Q: The target is an ArsR family transcriptional regulator from Methylococcaceae: MTKQIDLAAEIRRLHLLKTLQVASGYRASADLLKMALQNMGDAAPTSVIKADLAWLEQLGLVSTTEHSGMTIALLRNEGVDVASGTSVVPGIARAQPE

The starting nanobody, numbered sequentially, is: EVQLVESGGGTVQPGGSLRLSCEVSGTTSDIYSYGWDRQAPGKQRELVATITVDGEIEYADSVKGRFAISRDKDKNTVYLEMNNLKPEDTAVYYCDVITEAALLYGEEPSWGQGTQVTVSS

A: Every structure here, and every gain, loss or tie, is a computational estimate rather than a measurement.

Q: The binder's Y32, in CDR1, rests against target H67 and I72. Does Y32L make the predicted association less stable?

A: Yes, much less stable. The variant cannot be placed reliably on the target, perhaps because leucine lacks tyrosine's broad, flat ring.

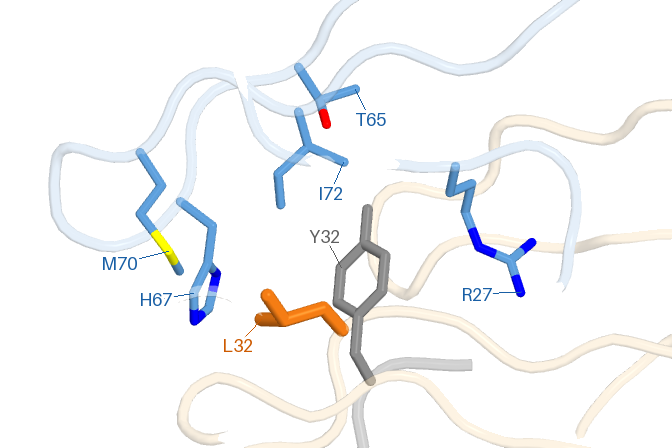
Y32L near target R27, H67 and I72, with the old side chain gray, the new one orange and target residues blue. In every panel, a dashed line is a polar contact in that particular model; the text counts only contacts that most of the models share.

Q: At the same spot, is Y32Q predicted to be enhancing, neutral or detrimental?

A: Strongly detrimental, again with no dependable placement. A flexible amide is probably a poor substitute for a ring against target H67 and I72.

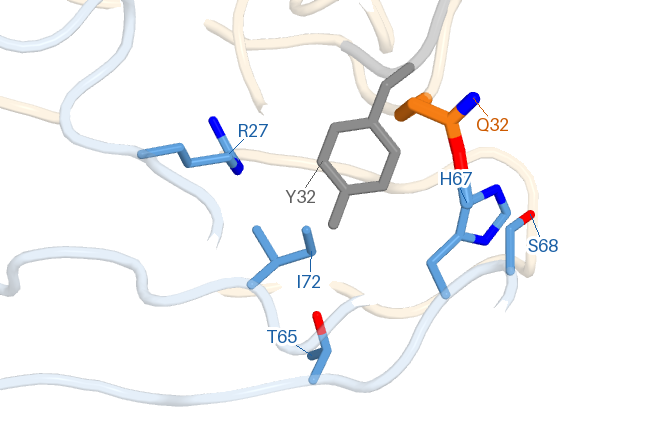
Y32Q near target R27, H67 and I72.

Q: In CDR2, binder E58 touches target L74 and forms a salt bridge with R76. Does E58W make the binder stick better?

A: Yes, predicted binding improves, and this becomes the current lead. Tryptophan gives up the salt bridge but lies against target Y26 and L74, so added nonpolar contact may compensate.

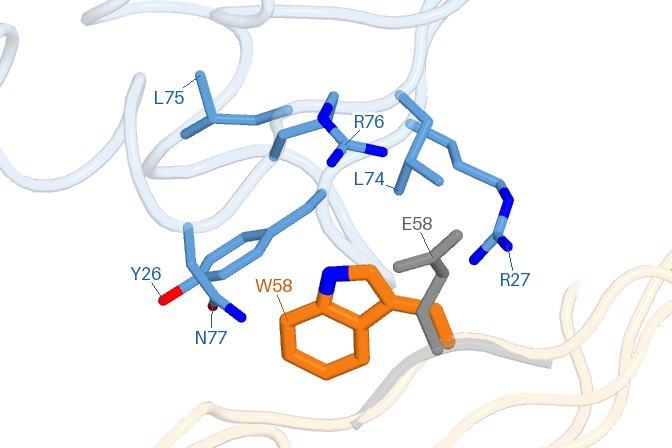
E58W near target Y26, L74 and R76.

Q: Binder T52, in CDR2, only grazes target R27. Can T52E out-bind the current lead?

A: No, it is predicted to fall far short. Glutamate forms a salt bridge with R27, but two CDR3 hydrogen bonds disappear: binder E100 to target S68, and binder L103 to the target S29 backbone. Fitting in the longer side chain may disturb the surrounding interface.

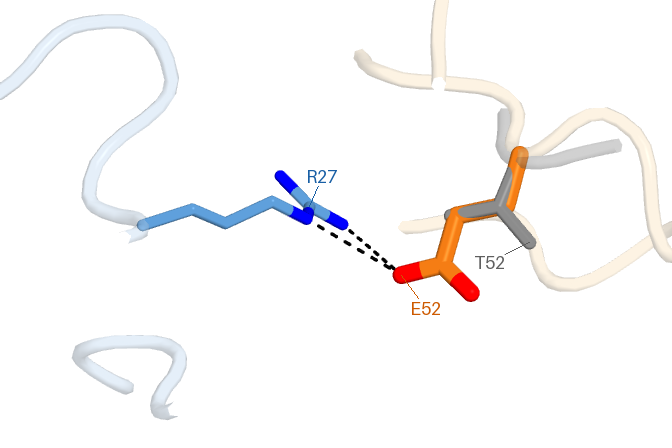
T52E beside target R27.

Q: Binder D54, in CDR2, hydrogen-bonds to target H67. Is D54G likely to make the binder stickier?

A: No, it is expected to be far less sticky, and its placement becomes uncertain. Glycine has no side chain to make that bond and may also loosen the loop.

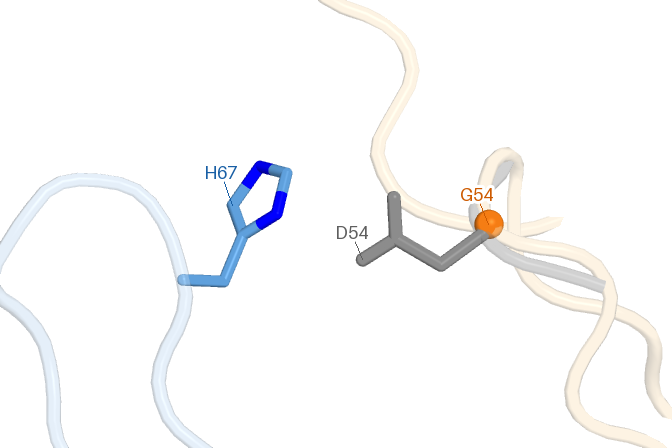
D54G, laid onto the earlier design's pose, beside target H67.

Q: Binder W58 lies against target Y26 and L74. How does W58I change binding?

A: It erodes predicted binding. Isoleucine keeps only L74. Binder Y59 and D61 lose their hydrogen bonds to target N77, while binder D61 and K64 end up near the like-charged target E78 and R76, respectively. Isoleucine seems to offer neither tryptophan's reach nor glutamate's charge.

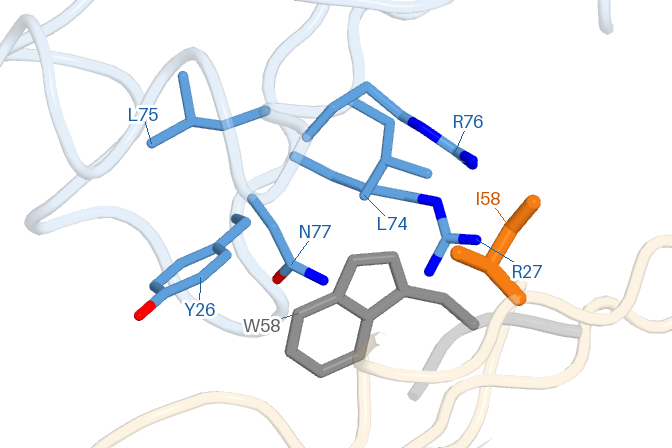
W58I near target Y26, L74, R76 and N77.

Q: In CDR3, binder I98 touches target S24. Does I98V make the association less stable?

A: No, the modelled association becomes more stable, and this is now the current lead. Valine contacts target S24, G25 and R27. Binder Y32 gains contact with target R27 and binder L103 with target A28, though binder E100 loses its bond to target S68. The shorter side chain may let the surfaces settle closer.

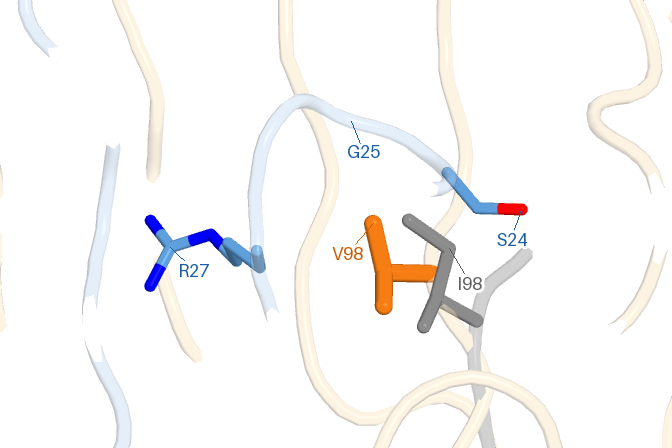
I98V near target S24, G25 and R27.

Q: Binder Y32 now touches target R27, H67 and I72. How would you classify Y32F?

A: Neutral in the prediction, so tyrosine stays. Phenylalanine keeps all three contacts, although binder L103 slips off target A28. The ring appears to matter more than the hydroxyl.

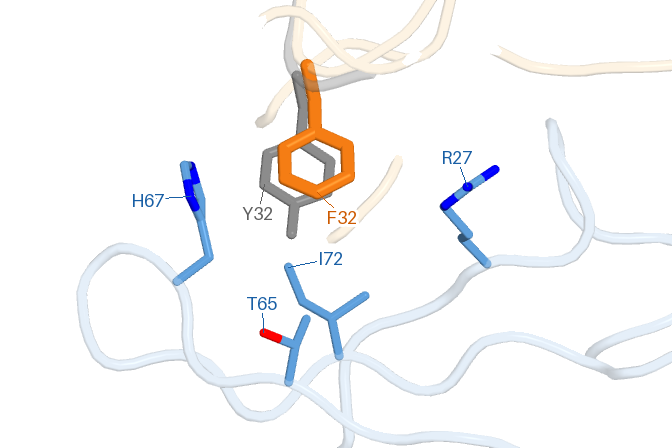
Y32F near target R27, H67 and I72.

Q: Binder P109, in CDR3, sits against target S24. Does P109N help the binder stick?

A: No, predicted binding gets worse. Asparagine keeps that contact and adds a hydrogen bond to S24 involving the backbone, while binder T50 gains contact with target R27. These contacts don't explain the decline; proline's stiffness may help shape the loop.

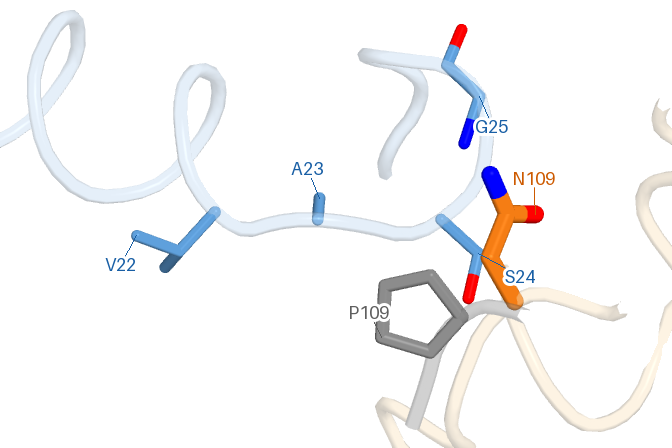
P109N near target S24 and G25.

Q: With V98 in place and binder Y32 against target R27, H67 and I72, can Y32Q out-bind the current lead?

A: No, it falls far short in the prediction and cannot be positioned with any certainty. The apparent need for a ring persists in this background.

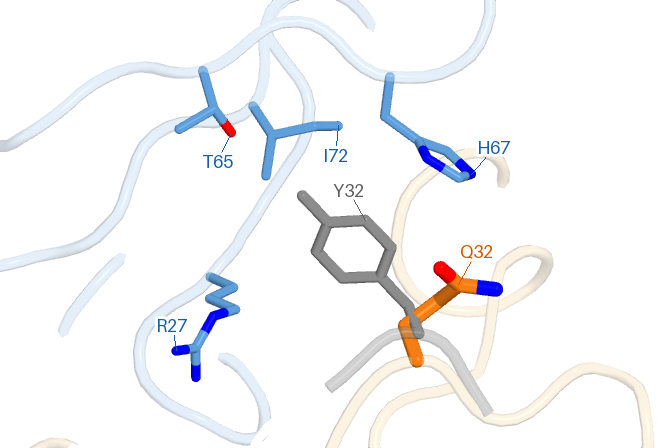
Y32Q near target R27, H67 and I72.

Q: Binder W58 now touches target L74 and R76. Is the reversion W58E likely to make the binder stickier?

A: Yes, it is predicted to be stickier and becomes the current lead. Glutamate touches L74, hydrogen-bonds to target S63 and forms a salt bridge with R76, as binder D61 now does too. Tryptophan had already lost its contact with target Y26, so the preferred residue here may depend on how the binder sits with I98 or V98.

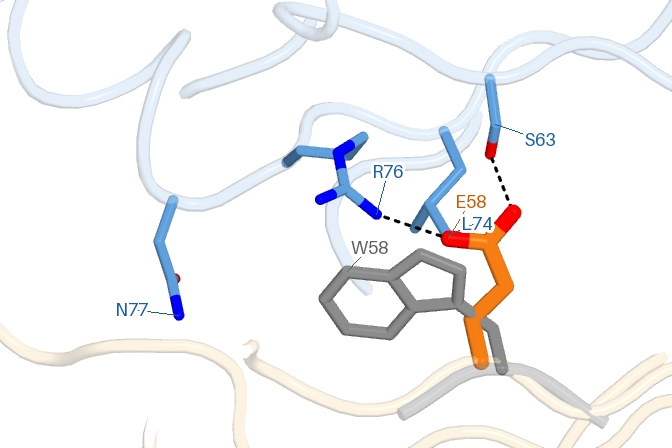
W58E near target S63, L74 and R76.

Q: Binder L104, in CDR3, leans on target M70. What does L104I do to binding?

A: It leaves predicted binding about as is, and leucine stays. Isoleucine also contacts M70, whose flexible side chain can probably accommodate either shape.

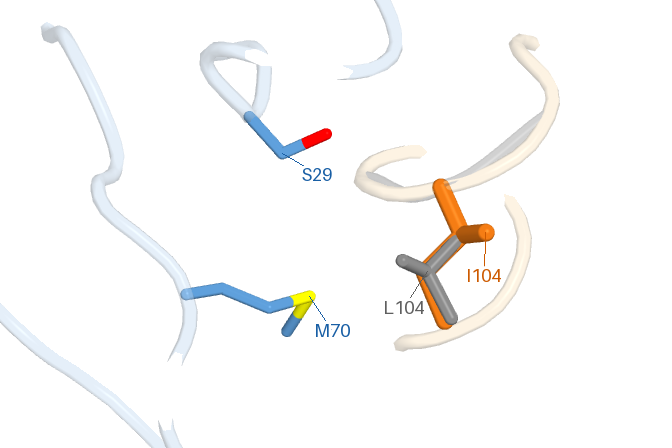
L104I near target S29 and M70.

Q: Binder E100, in CDR3, hydrogen-bonds to target H67. Does E100N make the association less stable?

A: Yes, the computed association weakens. Asparagine only brushes target H67 and M70, and binder E107 loses a backbone hydrogen bond with target S24. The shorter, uncharged side chain seems unable to hold the histidine.

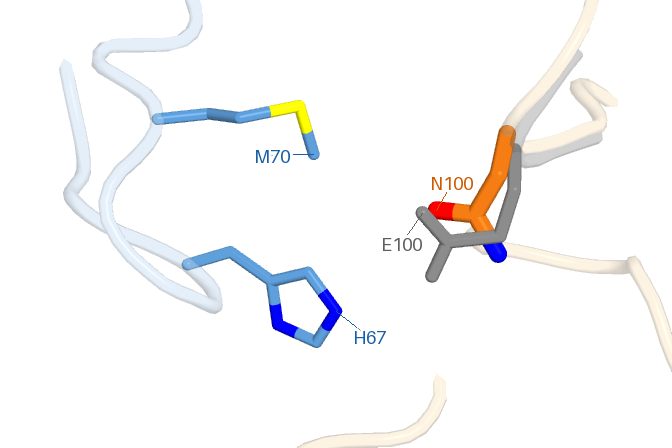
E100N near target H67 and M70.

Q: Returning to binder D54 and its hydrogen bond to target H67, is D54R enhancing, neutral or detrimental?

A: It is predicted to be strongly detrimental. Arginine makes only glancing contact with target E66, and binder E56 loses its hydrogen bond to target T65. Together with the glycine result, this suggests that a short hydrogen-bond acceptor suits the site.

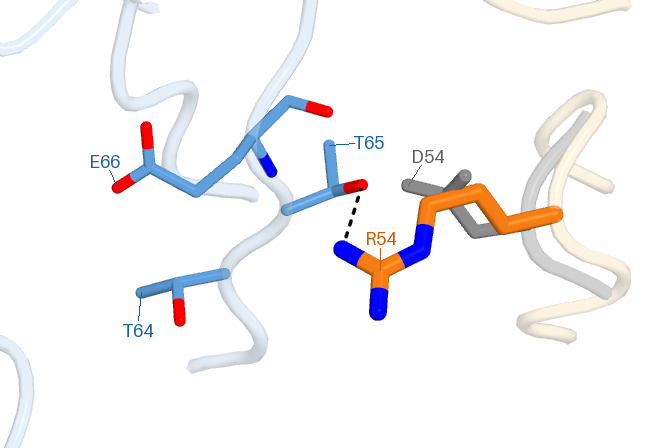
D54R near target T65 and E66, with the old binder laid onto the new pose.

Q: Binder L104 still rests on target M70. Does L104Y make the binder stick better?

A: No, predicted binding stays roughly where it was, so the change is not kept. Tyrosine touches target S29 as well as M70. This position seems to accept various bulky side chains.

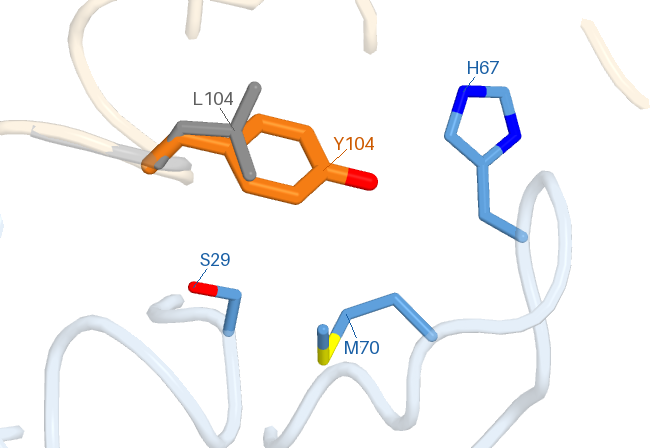
L104Y near target S29 and M70.

Q: Binder S33, in CDR1, touches and hydrogen-bonds to target R27. Can S33D out-bind the current lead?

A: No, it is predicted to fall far short. Aspartate keeps the contact and forms a salt bridge with R27, so the contacts alone don't explain it. Stripping water from a carboxylate may cost more than the pairing returns.

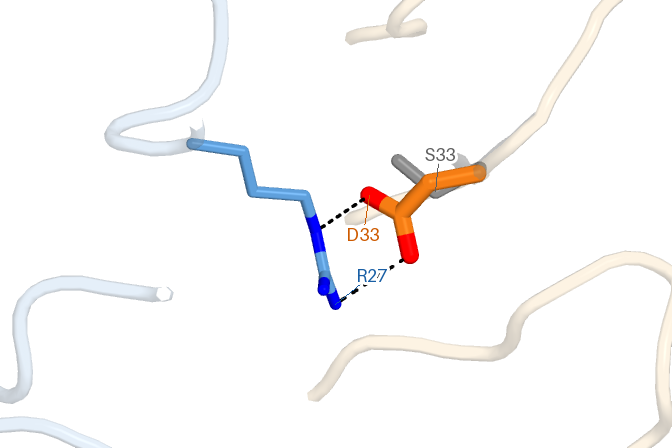
S33D beside target R27.

Q: Is Y32D, which replaces the binder's ring against target R27, H67 and I72, likely to make it stickier?

A: No, it is expected to be far less sticky. Aspartate forms a salt bridge with R27 and a hydrogen bond to H67, but loses I72. Binder T50, E56 and E100 also lose their hydrogen bonds to target R27, T65 and H67, respectively. Polar bonds apparently cannot replace the ring's packing.

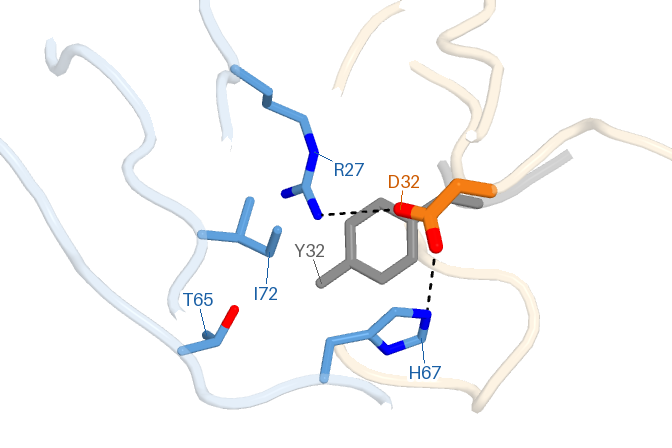
Y32D near target R27, T65, H67 and I72.

Q: Binder E56, in CDR2, hydrogen-bonds to target T65. How does E56N change binding?

A: Predicted binding is about the same, and glutamate stays. Asparagine hardly reaches T65, but binder Y32 picks up a hydrogen bond to it, which may offset the loss.

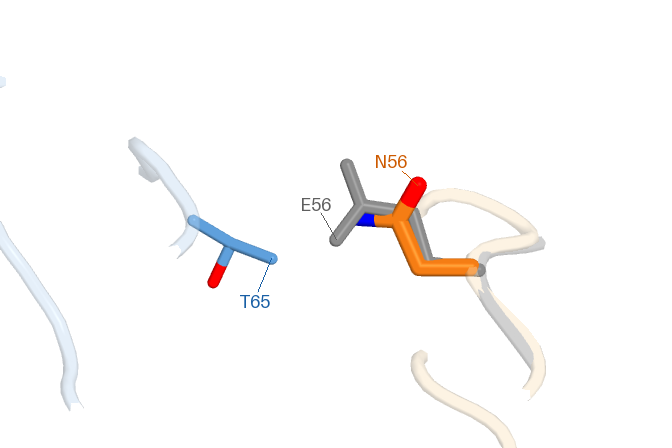
E56N beside target T65.

Q: Which design comes out best overall?

A: The one from the W58E reversion. It differs from the start only by I98V, yet is predicted to bind far better, with a confidently modelled interface: EVQLVESGGGTVQPGGSLRLSCEVSGTTSDIYSYGWDRQAPGKQRELVATITVDGEIEYADSVKGRFAISRDKDKNTVYLEMNNLKPEDTAVYYCDVVTEAALLYGEEPSWGQGTQVTVSS

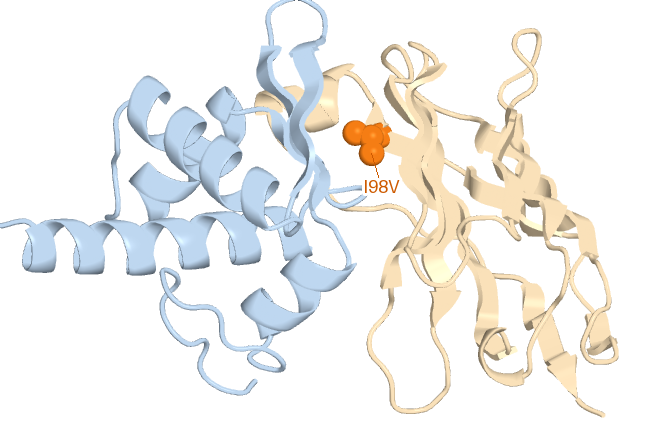
The final complex, with the target pale blue, the binder pale orange and the side chain that differs from the start as orange spheres.

Q: What does this target want from a binder?

A: The predictions favor an aromatic ring, tyrosine or phenylalanine, at binder position 32, against target R27, H67 and I72. They favor keeping binder D54 and E100 as hydrogen-bond partners for target H67, and the small, neutral S33 and T52 beside target R27.

In CDR3, they prefer valine to isoleucine at 98, against target G25 and R27, and proline to asparagine at 109. Binder L103, never varied, adds packing and a backbone bond to target S29. With V98 present, glutamate is favored at binder position 58, meeting target S63, L74 and R76. Binder positions 56 and 104 tolerate the changes tried.

The predictions argue against removing the ring at 32, giving up the bonds to target H67, or adding acids around target R27. At binder positions 32, 33 and 52, an acid forms a salt bridge with that arginine, yet each design is predicted to bind far worse.